Engineer: The target is a multiubiquitin domain-containing protein from an unclassified Mesorhizobium, possibly just one domain of it: MPNPNYVIEFNGERLQVDQPELSGAQIRALFGVEPSWNLVLEAKGAEPDVLLSDDQVVSLERPVRIFSMPPAMFGVE

The starting design is an 84-residue minibinder: PSDKEIERLIDDFLDDAKEVVKIVEEAKRRNGGGVLSDDDKKKARKLIKDARDLAAILEKVKNKDIRKYLGFLLFVQRYLRKYL

Co-folded model of the target and the binder:
């Protein structure tokens, strides 16, 4: 049986999951992220970091780093 | 330091961070590259130092309601350095 051991790092904490991708909503539920906080997916290299929406799907084919942010730090304001 | 004292430090940091992040985001909108004035870079460098110092304190704390800010403190340092 293959070992689909994918890694997601959230606020410095590593978690191994068996799913190859997770939505923003699934990530929020997995880590118990407060509704008012935003998620940021750390981009690679010089690419801008991505404010992660609930319906956006994040591939875990490579390990990812996600940070939670207090409200009103980054946004449409 | 007690949890209450740490929470006060976090609240103070968040207020400072909101101001500096707003400055950077407005600069990005206006000039496309996020070019900061010397005074604004000074504010950003101070916030980076404050974030580093506070992150070191939070790494020793076990209270999850406090430790949840550790990720933000680490991220804001990386974010601001892009514009120095």

Where do they meet?

Analyst: The site spans target strand residues such as F67 and M69 and loop residues including W37, P70, M73 and F74, with acidic E34, E42 and D49 nearby. The binder covers it mainly with helix 3, helped by helix 1. All structures and binding changes here are computed, and none is measured.

Engineer: Is binding better after swapping K to L at position 82, or not?

Analyst: Not better; it is predicted to be unchanged. Neither side chain keeps a steady hold on the target from this spot in helix 3. Binder K68 picks up a backbone hydrogen bond to target N11, without evident benefit, and the starting design stays.

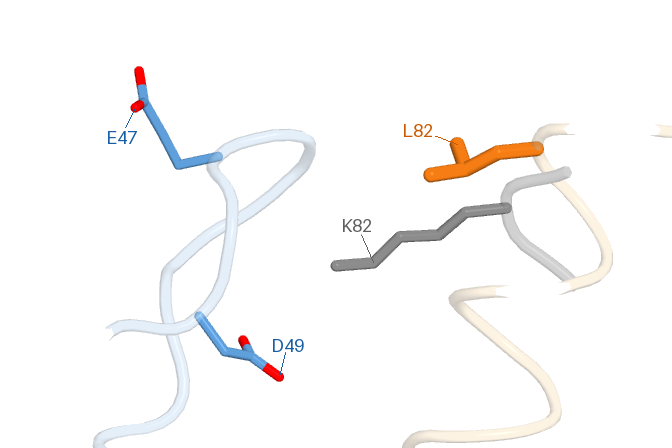
K to L at binder position 82 near target E47 and D49, with the old side chain gray, the new one orange and target residues blue. The close-ups each come from a single predicted structure, whose polar contacts are dashed; the description keeps to bonds found in a majority of the models.

Engineer: Assess whether K to W at position 18 damages binding.

Analyst: It doesn't; predicted binding is stable. This helix 1 residue lies against target M73 either way, so the large ring seems to add little to what lysine's carbon chain supplies. K18 stays.

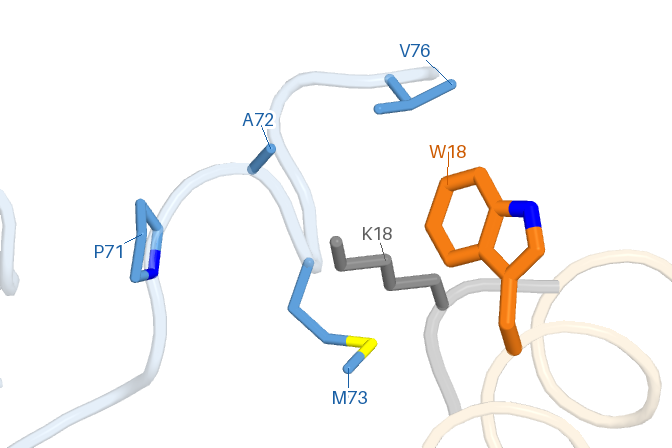
K to W at binder position 18, with target P71, A72, M73 and V76.

Engineer: Label Y to V at position 69 as gain, loss or neutral.

Analyst: A predicted loss. Binder Y69, in helix 3, rests against target W37 and P70, and with valine the complex has no reliable predicted arrangement. A short, branched side chain probably cannot replace the ring's broad face.

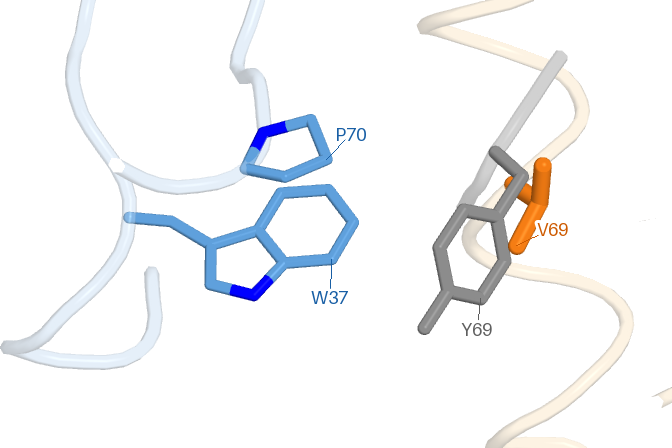
Y to V at binder position 69, with target W37 and P70.

Engineer: Would Y to H at position 69 be a step backward?

Analyst: No, the prediction is more like standing still. Histidine loses target P70 but keeps W37, and binder K68 gains the backbone bond to target N11. A flat ring against W37 may be enough. With no gain, tyrosine stays.

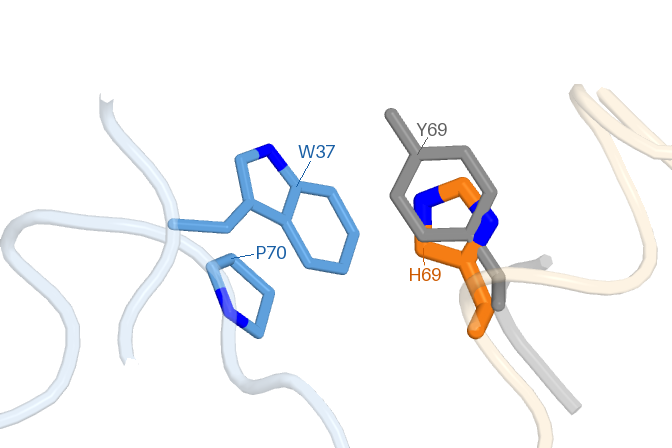
Y to H at binder position 69, with target W37 and P70.

Engineer: Sort F to E at position 75: stronger binder, weaker binder or no change?

Analyst: Weaker, by prediction. Binder F75 reaches from helix 3 into a hydrophobic patch of target F67, M69 and F74. The mutant cannot be placed on the target with confidence, plausibly because burying a charge there is costly.

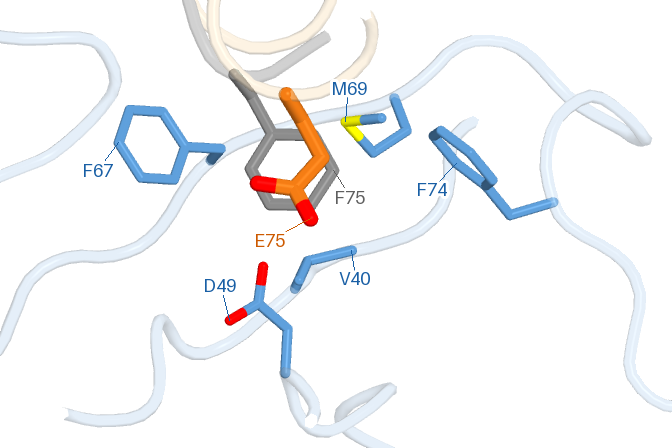
F to E at binder position 75, with target V40, D49, F67, M69 and F74.

Engineer: Is binding better after F to R at position 72?

Analyst: No, it is predicted to be worse. Binder F72, also in helix 3, nestles against target M69, P70 and M73, and arginine leaves the binding arrangement uncertain. Those nonpolar side chains offer its charge no partner, which likely explains the drop.

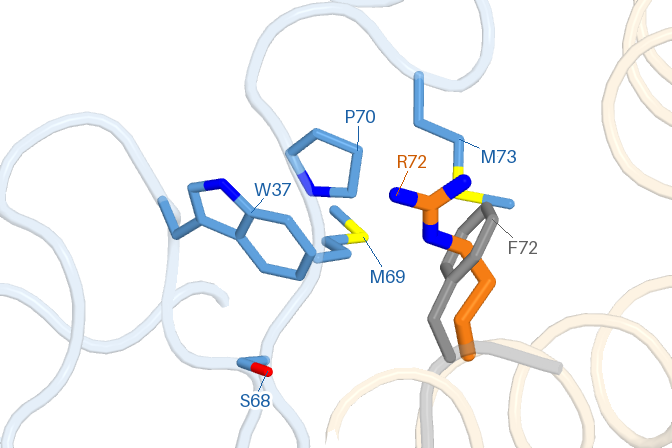
F to R at binder position 72, with target W37, S68, M69, P70 and M73.

Engineer: Does V to A at position 21 damage binding?

Analyst: It doesn't; predicted binding improves. Valine in helix 1 touches target M73 and F74, while alanine touches only F74. Binder A17 now reaches that ring too, and binder K68 makes the backbone bond to target N11. The smaller residue may let the helix settle closer. This mutant becomes the best design so far.

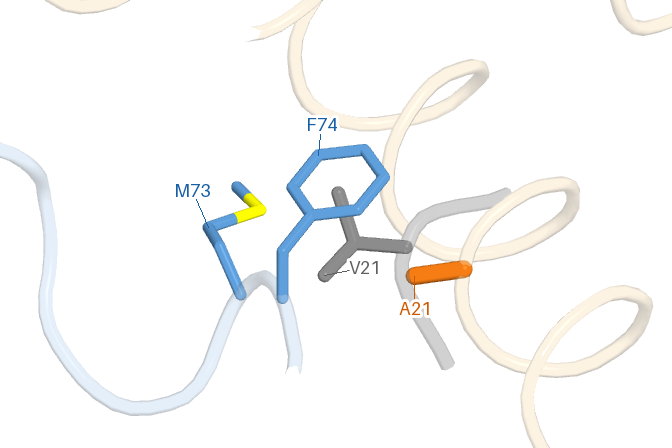
V to A at binder position 21, with target M73 and F74.

Engineer: Is Y to M at position 69 a gain, a loss or neutral?

Analyst: A computed loss, although methionine still meets target W37 and P70. Binder K68 loses backbone bonds to target N11 and S68, and binder R78 nears the like-charged target R65, while binder K82 gains a salt bridge to target D49. A flexible chain may support W37 less well than a ring.

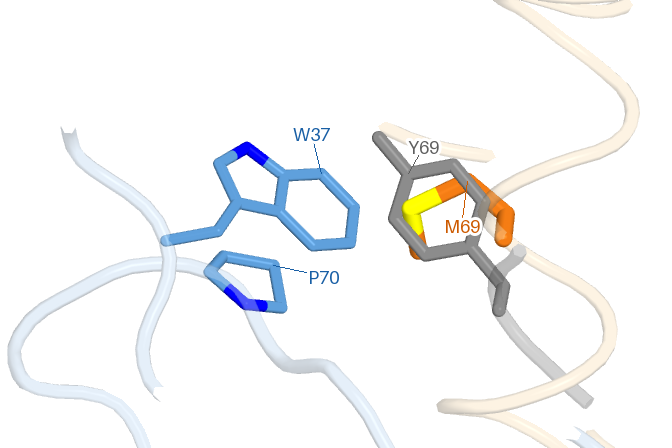
Y to M at binder position 69, with target W37 and P70.

Engineer: Would F to W at position 72 set the binder back?

Analyst: No, it is expected to hold level. Tryptophan covers target M69, P70, M73 and F74, as phenylalanine now does. Binder V20 and L80 also reach target F74, and binder Y79 reaches target G75, to no clear advantage. The site seems to accept either aromatic, and F72 stays.

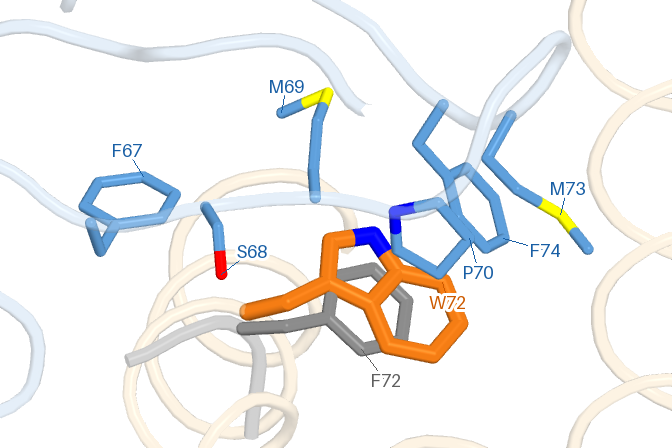
F to W at binder position 72, with target F67, S68, M69, P70, M73 and F74.

Engineer: Where does K to L at position 18 fall: stronger, weaker or no change?

Analyst: No predicted change. Leucine gives up target M73 and only grazes target A72. Together with the tryptophan mutant, this suggests that K18 contributes little, though it remains in place.

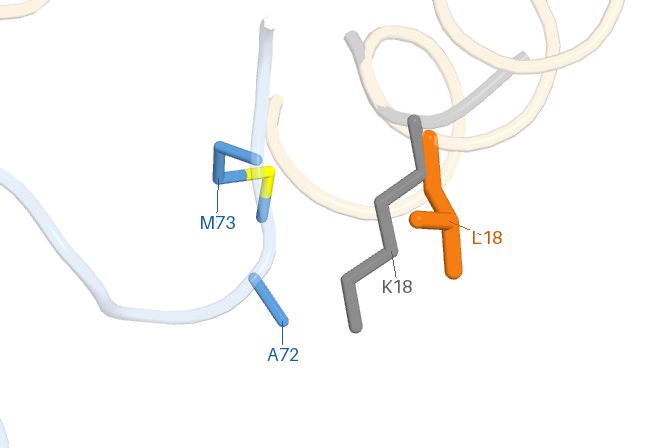
K to L at binder position 18, with target A72 and M73.

Engineer: Is binding better after R to H at position 78?

Analyst: Not better; it is modelled as about equal. From helix 3, arginine forms salt bridges with target E42 and D49, and histidine hydrogen-bonds to both instead. Binder K82 pairs with D49 and binder L74 meets target F67, while binder K68 loses its backbone bonds. These changes may cancel out.

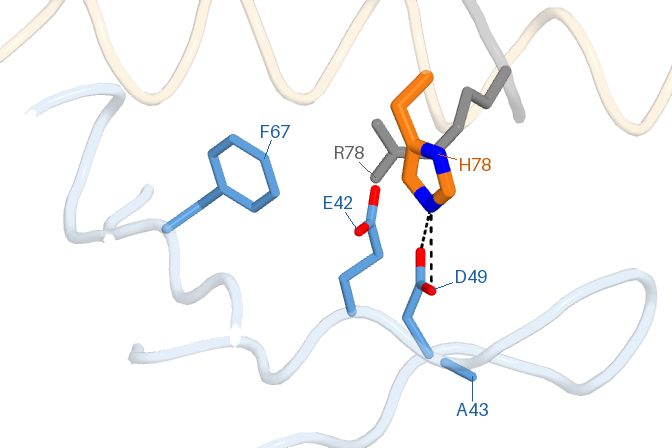
R to H at binder position 78, with target E42, A43, D49 and F67.

Engineer: Assess whether R to T at position 78 harms binding.

Analyst: It doesn't; computed binding holds. Threonine merely brushes target E42, R65 and F67, so arginine's salt bridges look dispensable, perhaps because binder K82 again pairs with target D49. Neither replacement improves on R78, so it stays.

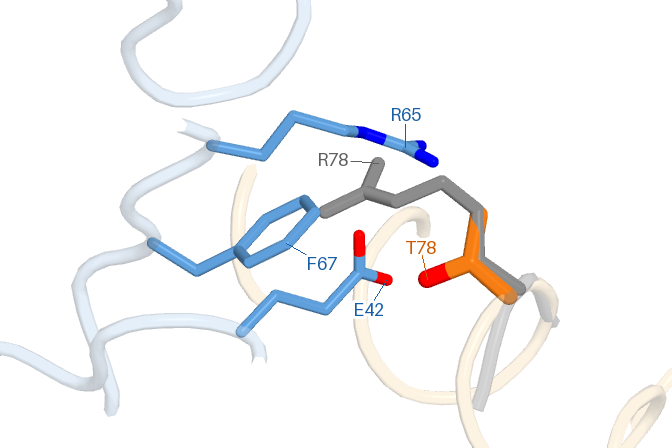
R to T at binder position 78, with the old binder laid onto the new pose and target E42, R65 and F67 drawn.

Engineer: Label L to E at position 14: gain, loss or neutral?

Analyst: A predicted gain. Both side chains touch target M73 from helix 1. Elsewhere, binder L74 meets target F67 and binder F75 meets target V40, while binder K68 loses its backbone bonds. Similar shifts occur in the neutral position 78 mutants, so the contacts don't explain the improvement. E14 joins A21 in the best design so far.

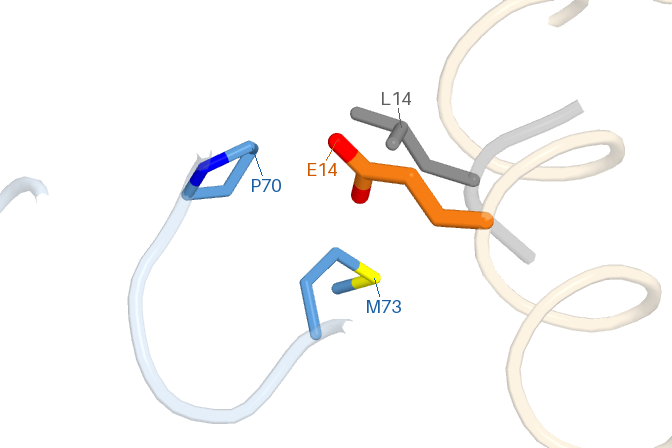
L to E at binder position 14, with target P70 and M73.

Engineer: Would Y to W at position 69 be a step backward?

Analyst: Yes, predicted binding worsens. Tryptophan keeps target W37 and P70, and binder F72 gains a backbone hydrogen bond with target S68. But binder F75 slips off target V40 and D49, so the bulkier ring may displace helix 3. Across the swaps at 69, a single aromatic ring seems to fit best.

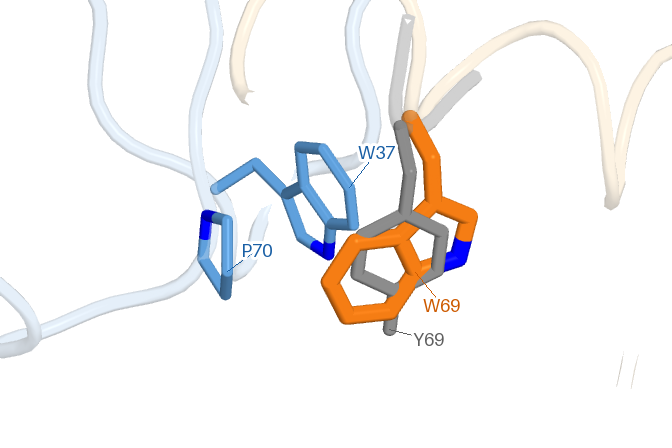
Y to W at binder position 69, with target W37 and P70.

Engineer: Sort K to R at position 82 into stronger, weaker or no change.

Analyst: Weaker, in the prediction. By now binder K82 has a salt bridge with target D49, whereas arginine only skims target P48. Binder R78 takes over D49 but leaves target R65 and F67. That rearrangement may be the cost. The earlier neutral leucine swap came when K82 had no bridge to lose.

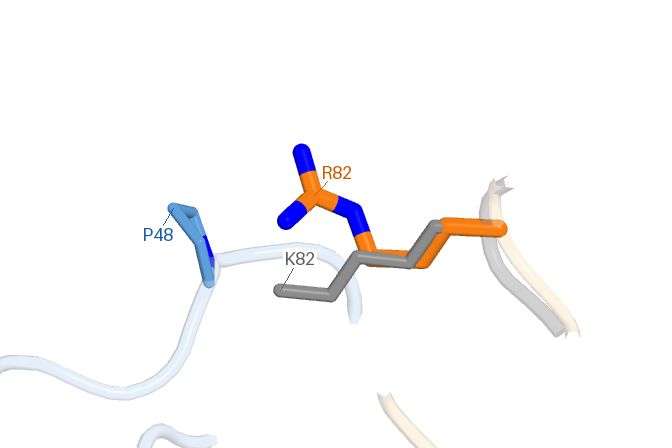
K to R at binder position 82, with the old binder laid onto the new pose and target P48 drawn.

Engineer: Is binding better after F to Y at position 75, or not?

Analyst: Better, yes, as predicted. Tyrosine keeps the ring's contacts with target V40, D49, F67, M69 and F74, adds target V76, and hydrogen-bonds to D49. Unlike glutamate, it apparently fills the hydrophobic patch while offering a hydroxyl to the acid at its rim. Y75 is carried into the best design so far.

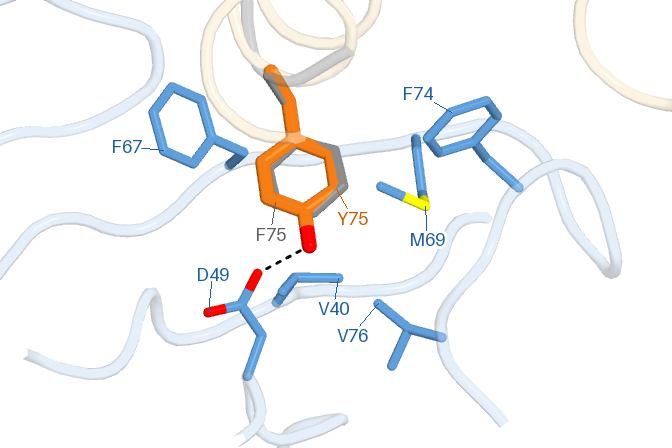
F to Y at binder position 75, with target V40, D49, F67, M69, F74 and V76.

Engineer: Does K to Y at position 68 damage binding?

Analyst: It does; predicted binding suffers badly. This helix 3 lysine lies along target W37 and forms a salt bridge with target E34. Tyrosine keeps W37 and hydrogen-bonds to the backbone of E34, but cannot pair with its charge. Losing that pairing is the likely cause, though ring bulk could contribute.

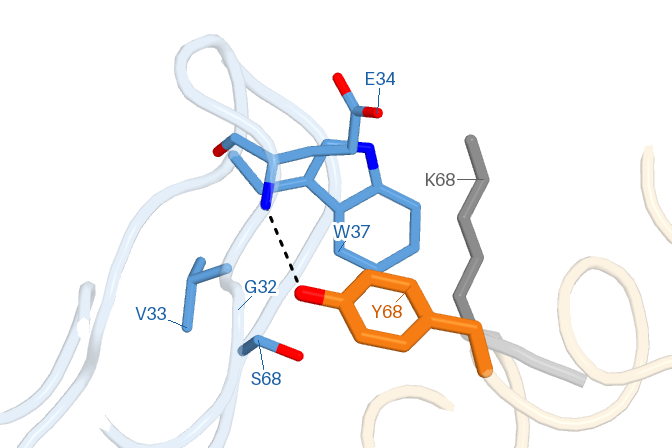
K to Y at binder position 68, with target G32, V33, E34, W37 and S68.

Engineer: Is R to K at position 8 a gain, a loss or neutral?

Analyst: Neutral, by prediction. The swap keeps the positive charge, and neither residue makes lasting contact with the target from this part of helix 1. R8 stays.

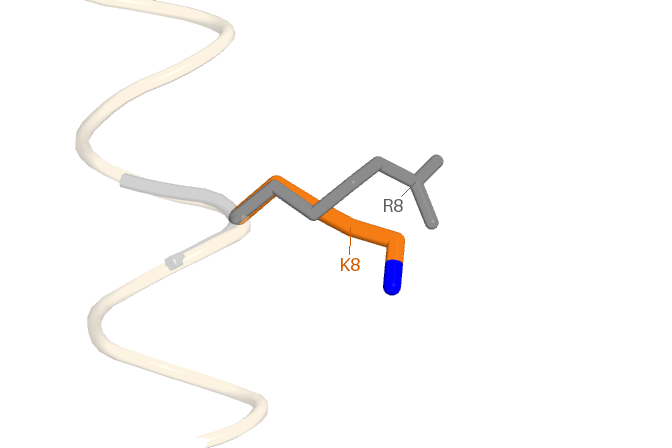
R to K at binder position 8, with no target residue close enough to draw.

Engineer: Which design comes out best overall?

Analyst: The one with V to A at 21, L to E at 14 and F to Y at 75. It is predicted to bind far better than the start, with a confidently modelled interface: PSDKEIERLIDDFEDDAKEVAKIVEEAKRRNGGGVLSDDDKKKARKLIKDARDLAAILEKVKNKDIRKYLGFLLYVQRYLRKYL

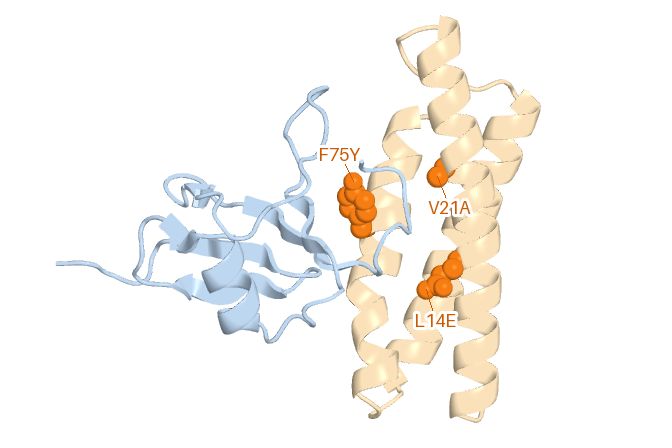
The whole final complex, with the target pale blue, the binder pale orange and side chains that differ from the start as orange spheres.

Engineer: What does this target want from a binder?

Analyst: The predictions favor an aromatic core on helix 3. That means tyrosine at binder position 75, covering target F67, M69 and F74 and bonding to D49; phenylalanine or tryptophan at 72, over target M69, P70 and M73; and tyrosine, or perhaps histidine, at 69, against target W37. At the edges, they favor lysines at binder positions 68 and 82, paired with target E34 and D49. On helix 1, they prefer a small alanine at 21 beside target F74 and, for unclear reasons, glutamate at 14. Binder positions 8, 18 and 78 tolerate the swaps tried.

They weigh against arginine at binder position 72 or 82, glutamate at 75, and valine, methionine or tryptophan at 69, and heavily against giving up the lysine at 68 for tyrosine.